# Antibody Fv design against a Halorubrum type IV pilin

The target is type IV pilin from Halorubrum sp. Atlit-26R.

Target sequence: MDTLKSSASSSNLTRRLGLGDQLGDTAPQATFTIDDNSTDTINITKTGGQSIDGDDLALSVDGERVNESIGGGPWQTGERRQISSDSEFAGGEAVVRIIHDPSGNAIFERTWDFS

Starting Fv, numbered sequentially along each chain: VH: DVQLQESGPSLVKPSQTLSLTCSVTGDSITVKYVSWIRKFPGNRLEYMGFVDKNGDTYYNPSLKSRISITRDTSKNQYYLDLNSVTTEDTATYYCANSGLAYWGQGTLVTVSA VL: DIVLTQSPATLSVTPGNSVSLSCRASQSIMNDLHWYQQKSHESPRLLIKYASTRLSGIPSRFSGSGSGTDFTLSINSVETEDFGMYFCQQDYLPHRTFGGGTKLEIK

Predicted structure:
Amino acid sequence: MDTLKSSASSSNLTRRLGLGDQLGDTAPQATFTIDDNSTDTINITKTGGQSIDGDDLALSVDGERVNESIGGGPWQTGERRQISSDSEFAGGEAVVRIIHDPSGNAIFERTWDFS
Amino acid sequence: DVQLQESGPSLVKPSQTLSLTCSVTGDSITVKYVSWIRKFPGNRLEYMGFVDKNGDTYYNPSLKSRISITRDTSKNQYYLDLNSVTTEDTATYYCANSGLAYWGQGTLVTVSA
Amino acid sequence: DIVLTQSPATLSVTPGNSVSLSCRASQSIMNDLHWYQQKSHESPRLLIKYASTRLSGIPSRFSGSGSGTDFTLSINSVETEDFGMYFCQQDYLPHRTFGGGTKLEIK
Repeated sequence: MDTLKSSASSSNLTRRLGLGDQLGDTAPQATFTIDDNSTDTINITKTGGQSIDGDDLALSVDGERVNESIGGGPWQTGERRQISSDSEFAGGEAVVRIIHDPSGNAIFERTWDFS
Repeated sequence: DVQLQESGPSLVKPSQTLSLTCSVTGDSITVKYVSWIRKFPGNRLEYMGFVDKNGDTYYNPSLKSRISITRDTSKNQYYLDLNSVTTEDTATYYCANSGLAYWGQGTLVTVSA
Repeated sequence: DIVLTQSPATLSVTPGNSVSLSCRASQSIMNDLHWYQQKSHESPRLLIKYASTRLSGIPSRFSGSGSGTDFTLSINSVETEDFGMYFCQQDYLPHRTFGGGTKLEIK
């Protein structure tokens, strides 16, 4: 029942999550850089940290999930991935996030100009 | 391929700012981020941080109060500034890219009164 | 910080013999462990990434193994060009750390 967190304080959530952090519900630590984009793809390079299975990752743009997954299996430092969106990106600035589905957390966030 | 080369003063006085330049030649448009690493006397290597092509940085927590890593895209140059140096900052400084696969030749910086 | 402890600090070997270099991590880093060689007056050279993946152009006498906390770099039939320093490095956290190094020298 305490999983409903619409009004719960962050300290209460932190205590419960601390008790349950033994398995794959912990967000991996990694760094990324956005290279460029086309009308419906974005290219991102992993620049550091844990290797992460791309099948566990999704791209979000202005809070809207744009694909089922990034895919491509384990994503290692130095590797570039071309990430397809189900629909064309709107022009202009938007917030790009990488979501780690098993943990439910964004592991990367950056404002990007989709010109 | 890409070539990296460090440059800057070889002698810096304590309390001053150590400033180095990494010049990138060759396939510079594919450079996604540049890291700075230093090697102390006695063969200890320390990762200092990086700046990526978008200007975003990551810094070693032990250096975070003193370090600045920046870039100039028009010159294909990347800069390290380390403030308030002491003799313990004496080291050979390297820049590197591609997950630390490609390194410059390194430049020795001595901090001495 | 993740501490990488390399042993031995110095390893003397006659060319033609085989050696193993140890790197131990202070916590599990899965396979995010990389091996570098640094010869006198040269920059570090990446040999092995992700514990066991040899980079293109690296002689097959070099191999890496291990996962978790214990890692080994093996050099079969050491050649005179192999003498120098060897470092392990982890990228499990964005704050990368290096081991203290093993000096491989001629016996």

All structures and changes in binding described here are computed predictions, not measurements.

## Light CDR3

The first trial makes the replacement light Y92E in the starting design, the initial reference. The tyrosine packs against target Q50, and their backbones share a hydrogen bond. Predicted affinity falls sharply. The variant has no reliable pose, so its contacts are unknown, but a charged, flexible glutamate is probably a poor substitute for a flat ring.

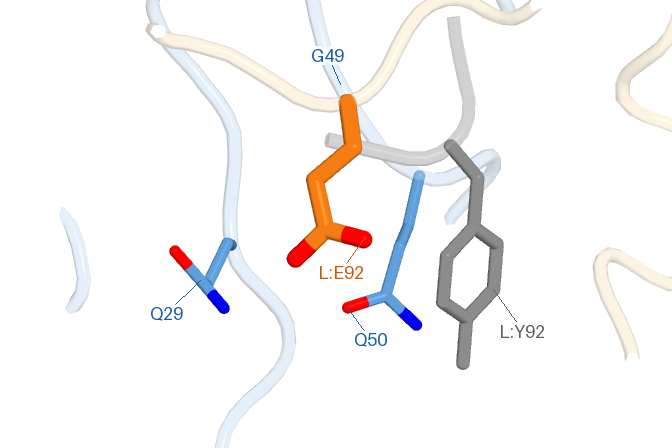
Light Y92E near target Q29, G49 and Q50, with the old side chain gray, the new one orange and target residues blue. These views use one predicted model apiece and draw its polar contacts as dashes; only those that persist from model to model count as bonds in the text.

Light D91H replaces an aspartate that hydrogen bonds to target T77 and the G49 backbone, and also packs against T77. Predicted affinity is much lower, and the complex cannot be modelled with confidence. Histidine is bulkier and lacks the negative charge, either of which could disturb these bonds.

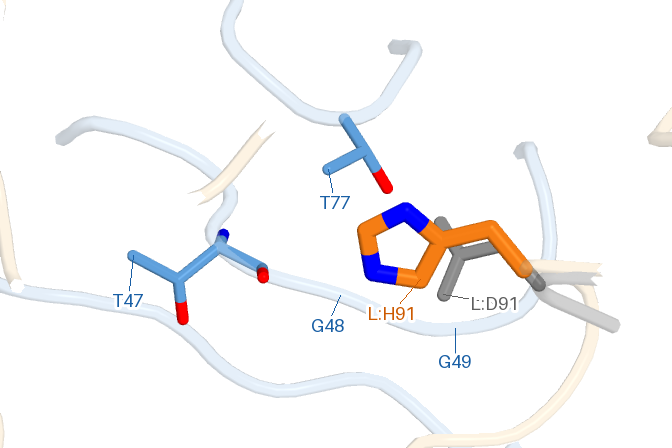
Light D91H beside target T47, G48, G49 and T77.

## The first CDR of each chain

Heavy K32 lies against target D35 and T45 and forms a salt bridge with D35, but also sits near the like charge of target R80. With heavy K32P, predicted affinity rises, and this variant becomes the reference. Proline keeps the T45 contact, while heavy K53 takes over the salt bridge. The gain may come from removing the repulsion without leaving D35 unpaired, and perhaps from a stiffer loop.

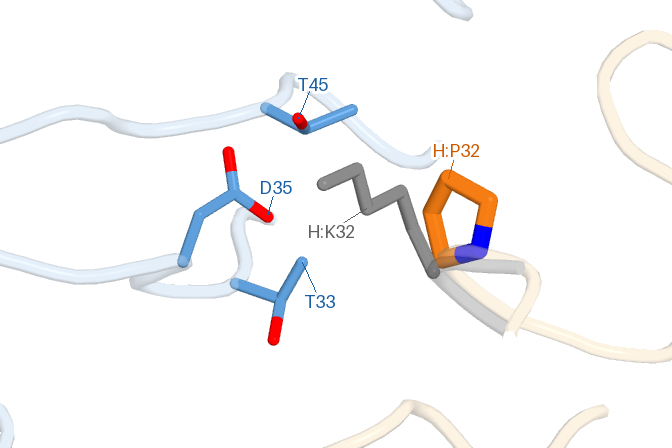
Heavy K32P with target T33, D35 and T45.

Light D32L changes an aspartate that only grazes target Q50 and S51. Predicted affinity falls steeply, and no dependable pose emerges. Such faint contacts do not explain the loss, though leucine may be ill suited to these polar neighbors.

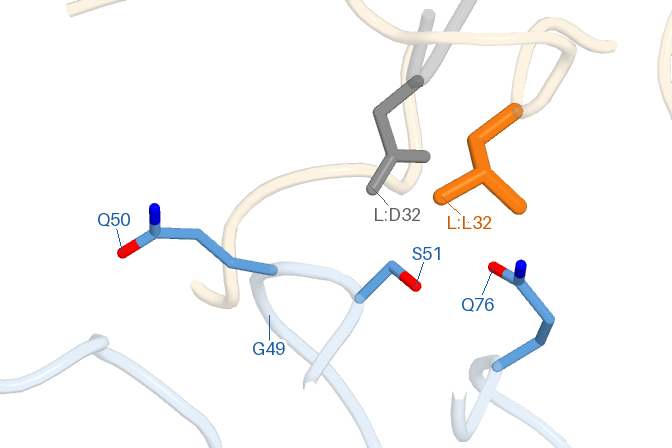
Light D32L near target G49, Q50, S51 and Q76.

## Light CDR3 and target G49 and Q50

Light Y92L puts an aliphatic side chain in place of the ring resting on target Q50. The result is a far lower predicted affinity. Leucine still packs there, but the backbone hydrogen bond disappears, and light P94 loses target T31 and G49. New contacts, including light M30 with Q50, do not compensate. Hydrophobicity alone seems insufficient to hold this loop in place.

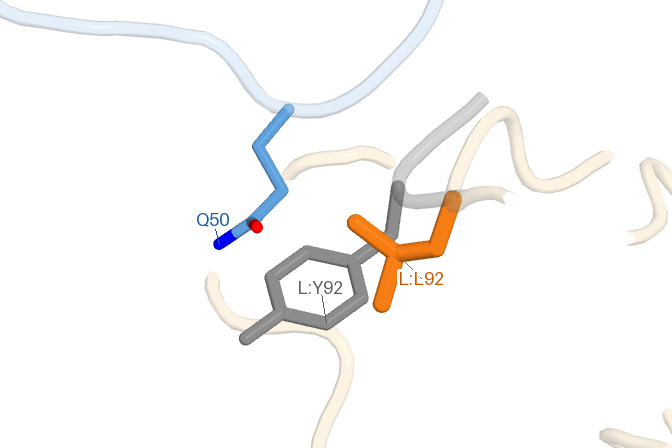
Light Y92L and target Q50.

Light Y92Q tries a neutral, polar side chain at the same contact with target Q50. Predicted affinity again falls a long way. Glutamine hardly reaches Q50 and lacks the backbone bond. Farther off, heavy K53 loses its salt bridge and heavy N54 its hydrogen bond to target T33. With glutamate, leucine and glutamine all faring badly, the aromatic ring is probably what matters.

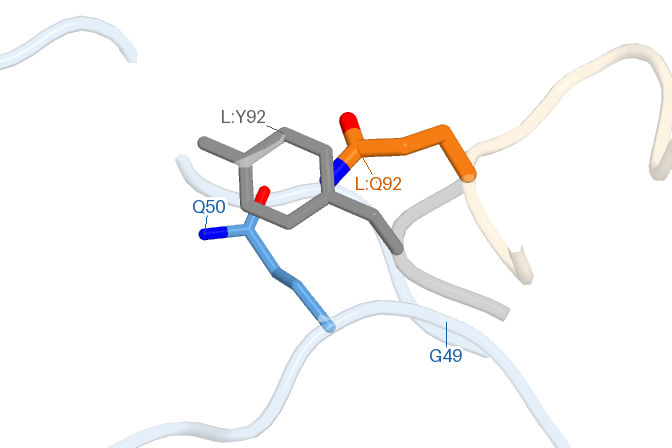
Light Y92Q beside target G49 and Q50.

In the reference, light D91 packs against target G48 and hydrogen bonds to G49 and T77. Light D91N keeps its shape while removing its charge. Predicted affinity is much lower. Only the bond between its backbone and that of G49 survives, and heavy N54 loses a backbone bond to target R110. So large a loss from so small a change suggests that the carboxylate itself is needed.

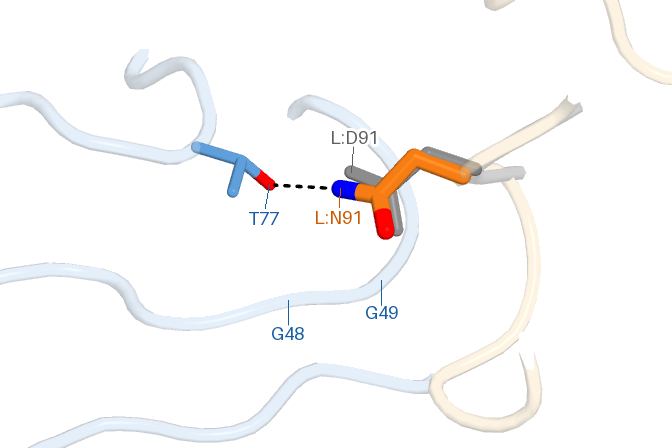
Light D91N with target G48, G49 and T77.

## Sites across both chains

One trial combines heavy P32F, heavy K53A and light Y50F. The proline touches target T45, the lysine pairs with target D35, and the tyrosine packs on target Q76 while hydrogen bonding to the T77 backbone. Together they bring a large fall in predicted affinity and leave the pose uncertain. Losing the lysine's charge, losing the tyrosine's hydroxyl or adding bulk at heavy 32 could each contribute.

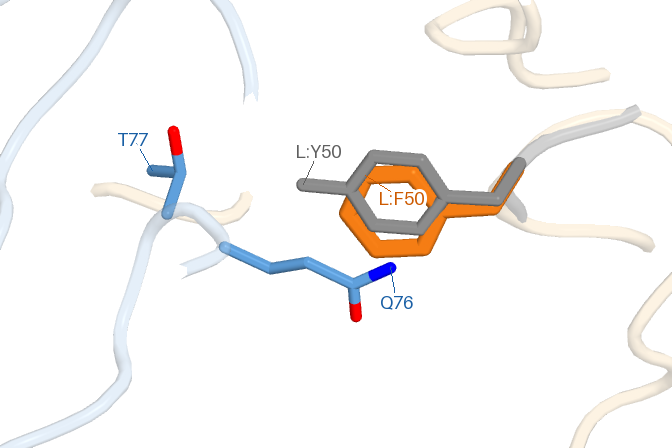
Light Y50F, one of the combined replacements, near target Q76 and T77.

Heavy D56T, light Y50N and light D91V are also made together. They replace, respectively, a salt bridge partner of target R110, the ring on target Q76 and the acid bonded to target G49 and T77. Predicted affinity is far lower, with no trustworthy pose. Losing the acid at light 91 fits the earlier results, but the other replacements may matter too.

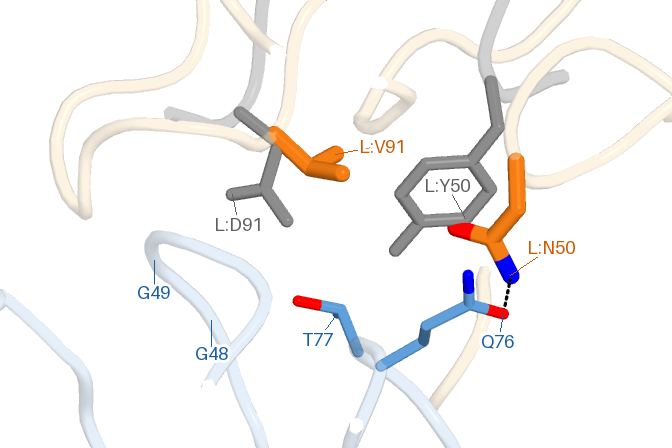
Light D91V and light Y50N with target G48, G49, Q76 and T77.

The next trial joins heavy F50T, light D91E and light L93S. The phenylalanine packs on target T31, the aspartate sits among target G48, G49 and T77, and the leucine packs on target Q29. Predicted affinity is higher, and all three carry forward into the new reference.

Heavy T50 has no persistent target contact, and light S93 only brushes Q29 and G49. Light E91 hydrogen bonds to the backbones of target G49 and Q50 and packs on T77. Light D32 now packs on Q50 and bonds to target S51, while heavy Y33 reaches target G78. Keeping the acid while trimming two bulky side chains may let the partners settle closer, although no single replacement can be credited.

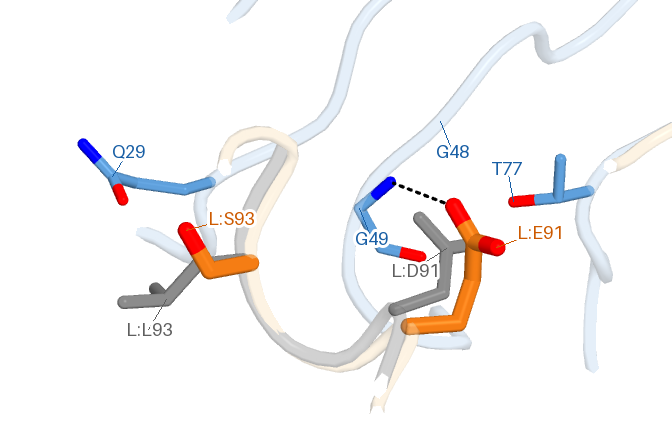
Light D91E and light L93S near target Q29, G48, G49 and T77.

## Around target T47 and T77

Heavy Y33E places an acid where a ring spans target T45, T47 and G78. Predicted affinity falls markedly. Glutamate retains only the T47 contact, although light E91 gains packing on target G49. The threonine and glycine surface probably suits a broad ring and offers no partner for a charge.

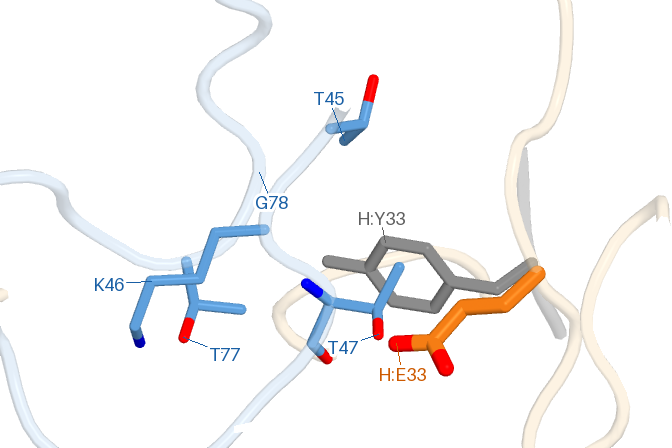
Heavy Y33E with target T45, K46, T47, T77 and G78.

Light E91I replaces the glutamate that packs on target T77 and bonds to the target G49 and Q50 backbones. This gives a much lower predicted affinity and no convincing pose. Isoleucine's side chain cannot hydrogen bond, and the result fits the apparent need for an acid here.

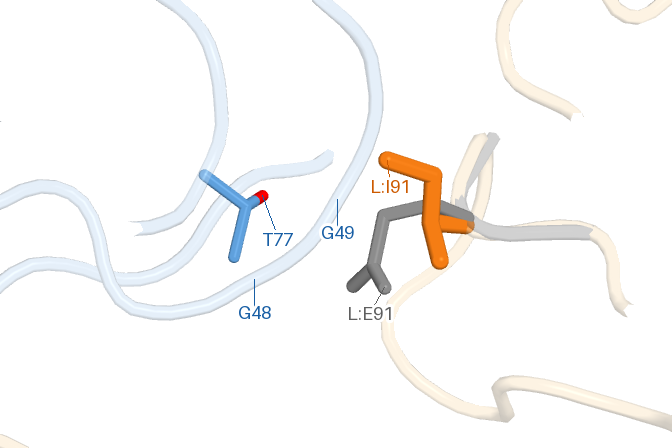
Light E91I beside target G48, G49 and T77.

Light R96 hydrogen bonds to the backbone of target T47. With light R96P, predicted affinity falls. Proline makes no lasting target contact, and the pose shifts: heavy V31 meets target D35, while heavy P32 leaves T45 and heavy Y33 leaves G78. The arginine likely helps set the binding angle, though proline may also distort the loop.

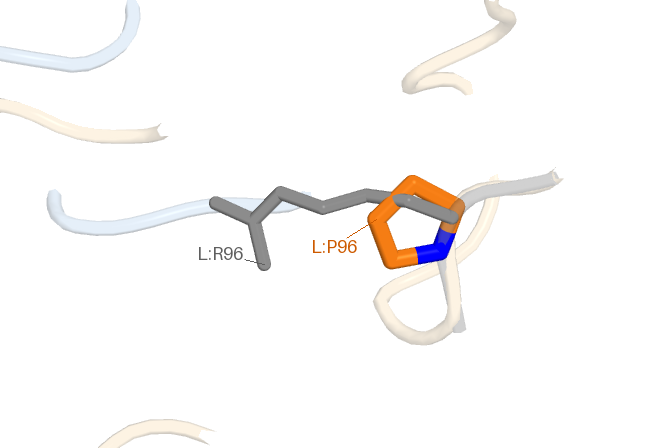
Light R96P, with no target residue near enough to be drawn.

Heavy Y33F removes just the hydroxyl from the ring lying across target T45, T47 and G78. Predicted affinity rises, making this the reference. Phenylalanine keeps all those contacts and adds target T77. The ring appears to do the work, and without the hydroxyl it may fit more snugly against the threonines.

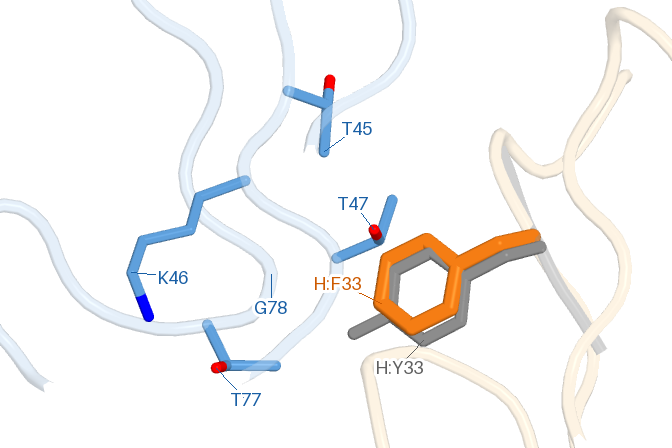
Heavy Y33F with target T45, K46, T47, T77 and G78.

## Light CDR2 and CDR3

Light Y50D shortens the side chain that packs on target Q76 and hydrogen bonds to the T77 backbone. Predicted affinity is lower. Aspartate still touches Q76 and forms a hydrogen bond with it, and light E91 gains a bond to the target G49 backbone. These apparently do not make up for the lost ring and its reach to T77.

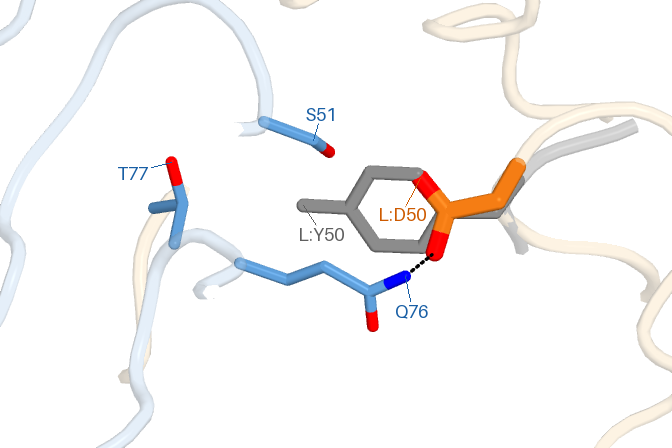
Light Y50D near target S51, Q76 and T77.

Light P94L replaces a proline nestled against target Q29, T31 and G49. Predicted affinity falls. Leucine keeps T31 but trades the other contacts for target A30 and G48. Heavy N54 gains a hydrogen bond to target R110, while heavy D52 loses its bond to target T33 and light E91 its bond to T77. The compact, rigid proline probably keeps both chains better aligned with the target.

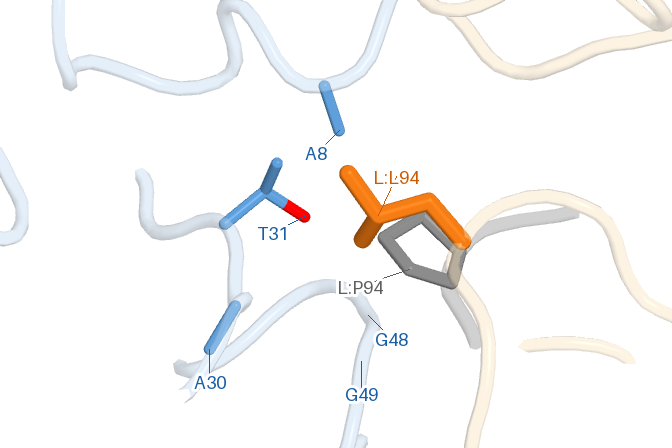
Light P94L with target A30, T31, G48 and G49.

## What the target wants

The best design carries heavy K32P, Y33F and F50T with light D91E and L93S. Its predicted affinity is far higher than that of the start, and its interface is modelled with confidence.

Final sequence: VH: DVQLQESGPSLVKPSQTLSLTCSVTGDSITVPFVSWIRKFPGNRLEYMGTVDKNGDTYYNPSLKSRISITRDTSKNQYYLDLNSVTTEDTATYYCANSGLAYWGQGTLVTVSA VL: DIVLTQSPATLSVTPGNSVSLSCRASQSIMNDLHWYQQKSHESPRLLIKYASTRLSGIPSRFSGSGSGTDFTLSINSVETEDFGMYFCQQEYSPHRTFGGGTKLEIK

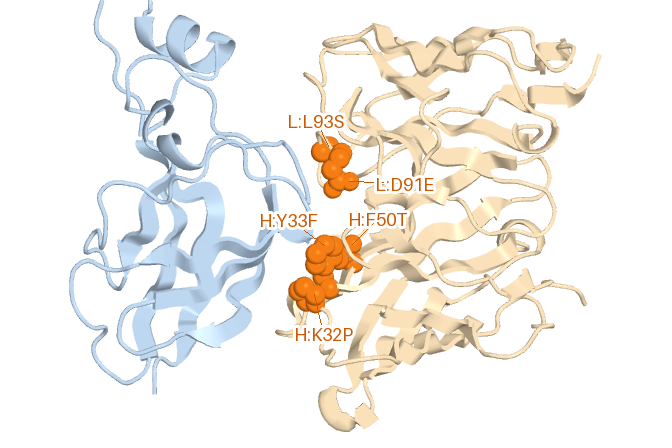
The final complex, with the target pale blue, the binder pale orange and side chains that differ from the start as orange spheres.

The predictions favor aromatic rings at three positions: phenylalanine at heavy 33 over target T45, T47, T77 and G78, tyrosine at light 92 against target Q50, and tyrosine at light 50 against target Q76. They favor an acid at light 91 by target T77, another at light 32 by target S51, and arginine at light 96 to bond with the target T47 backbone. Proline suits heavy 32 and light 94. Small polar residues are tolerated at heavy 50 and light 93, though tested only in combination.

Heavy CDR2 supplies a polar patch, with D52 and N54 bonding to target T33, K53 touching target D35, and D56 pairing with target R110. None of these is replaced alone, so their individual value is uncertain.

The predictions argue against swapping the three rings for acids, removing the charge at light 91 or light 32, or exchanging light P94 for the larger leucine. A positive charge at heavy 32, close to target R80, also appears best avoided.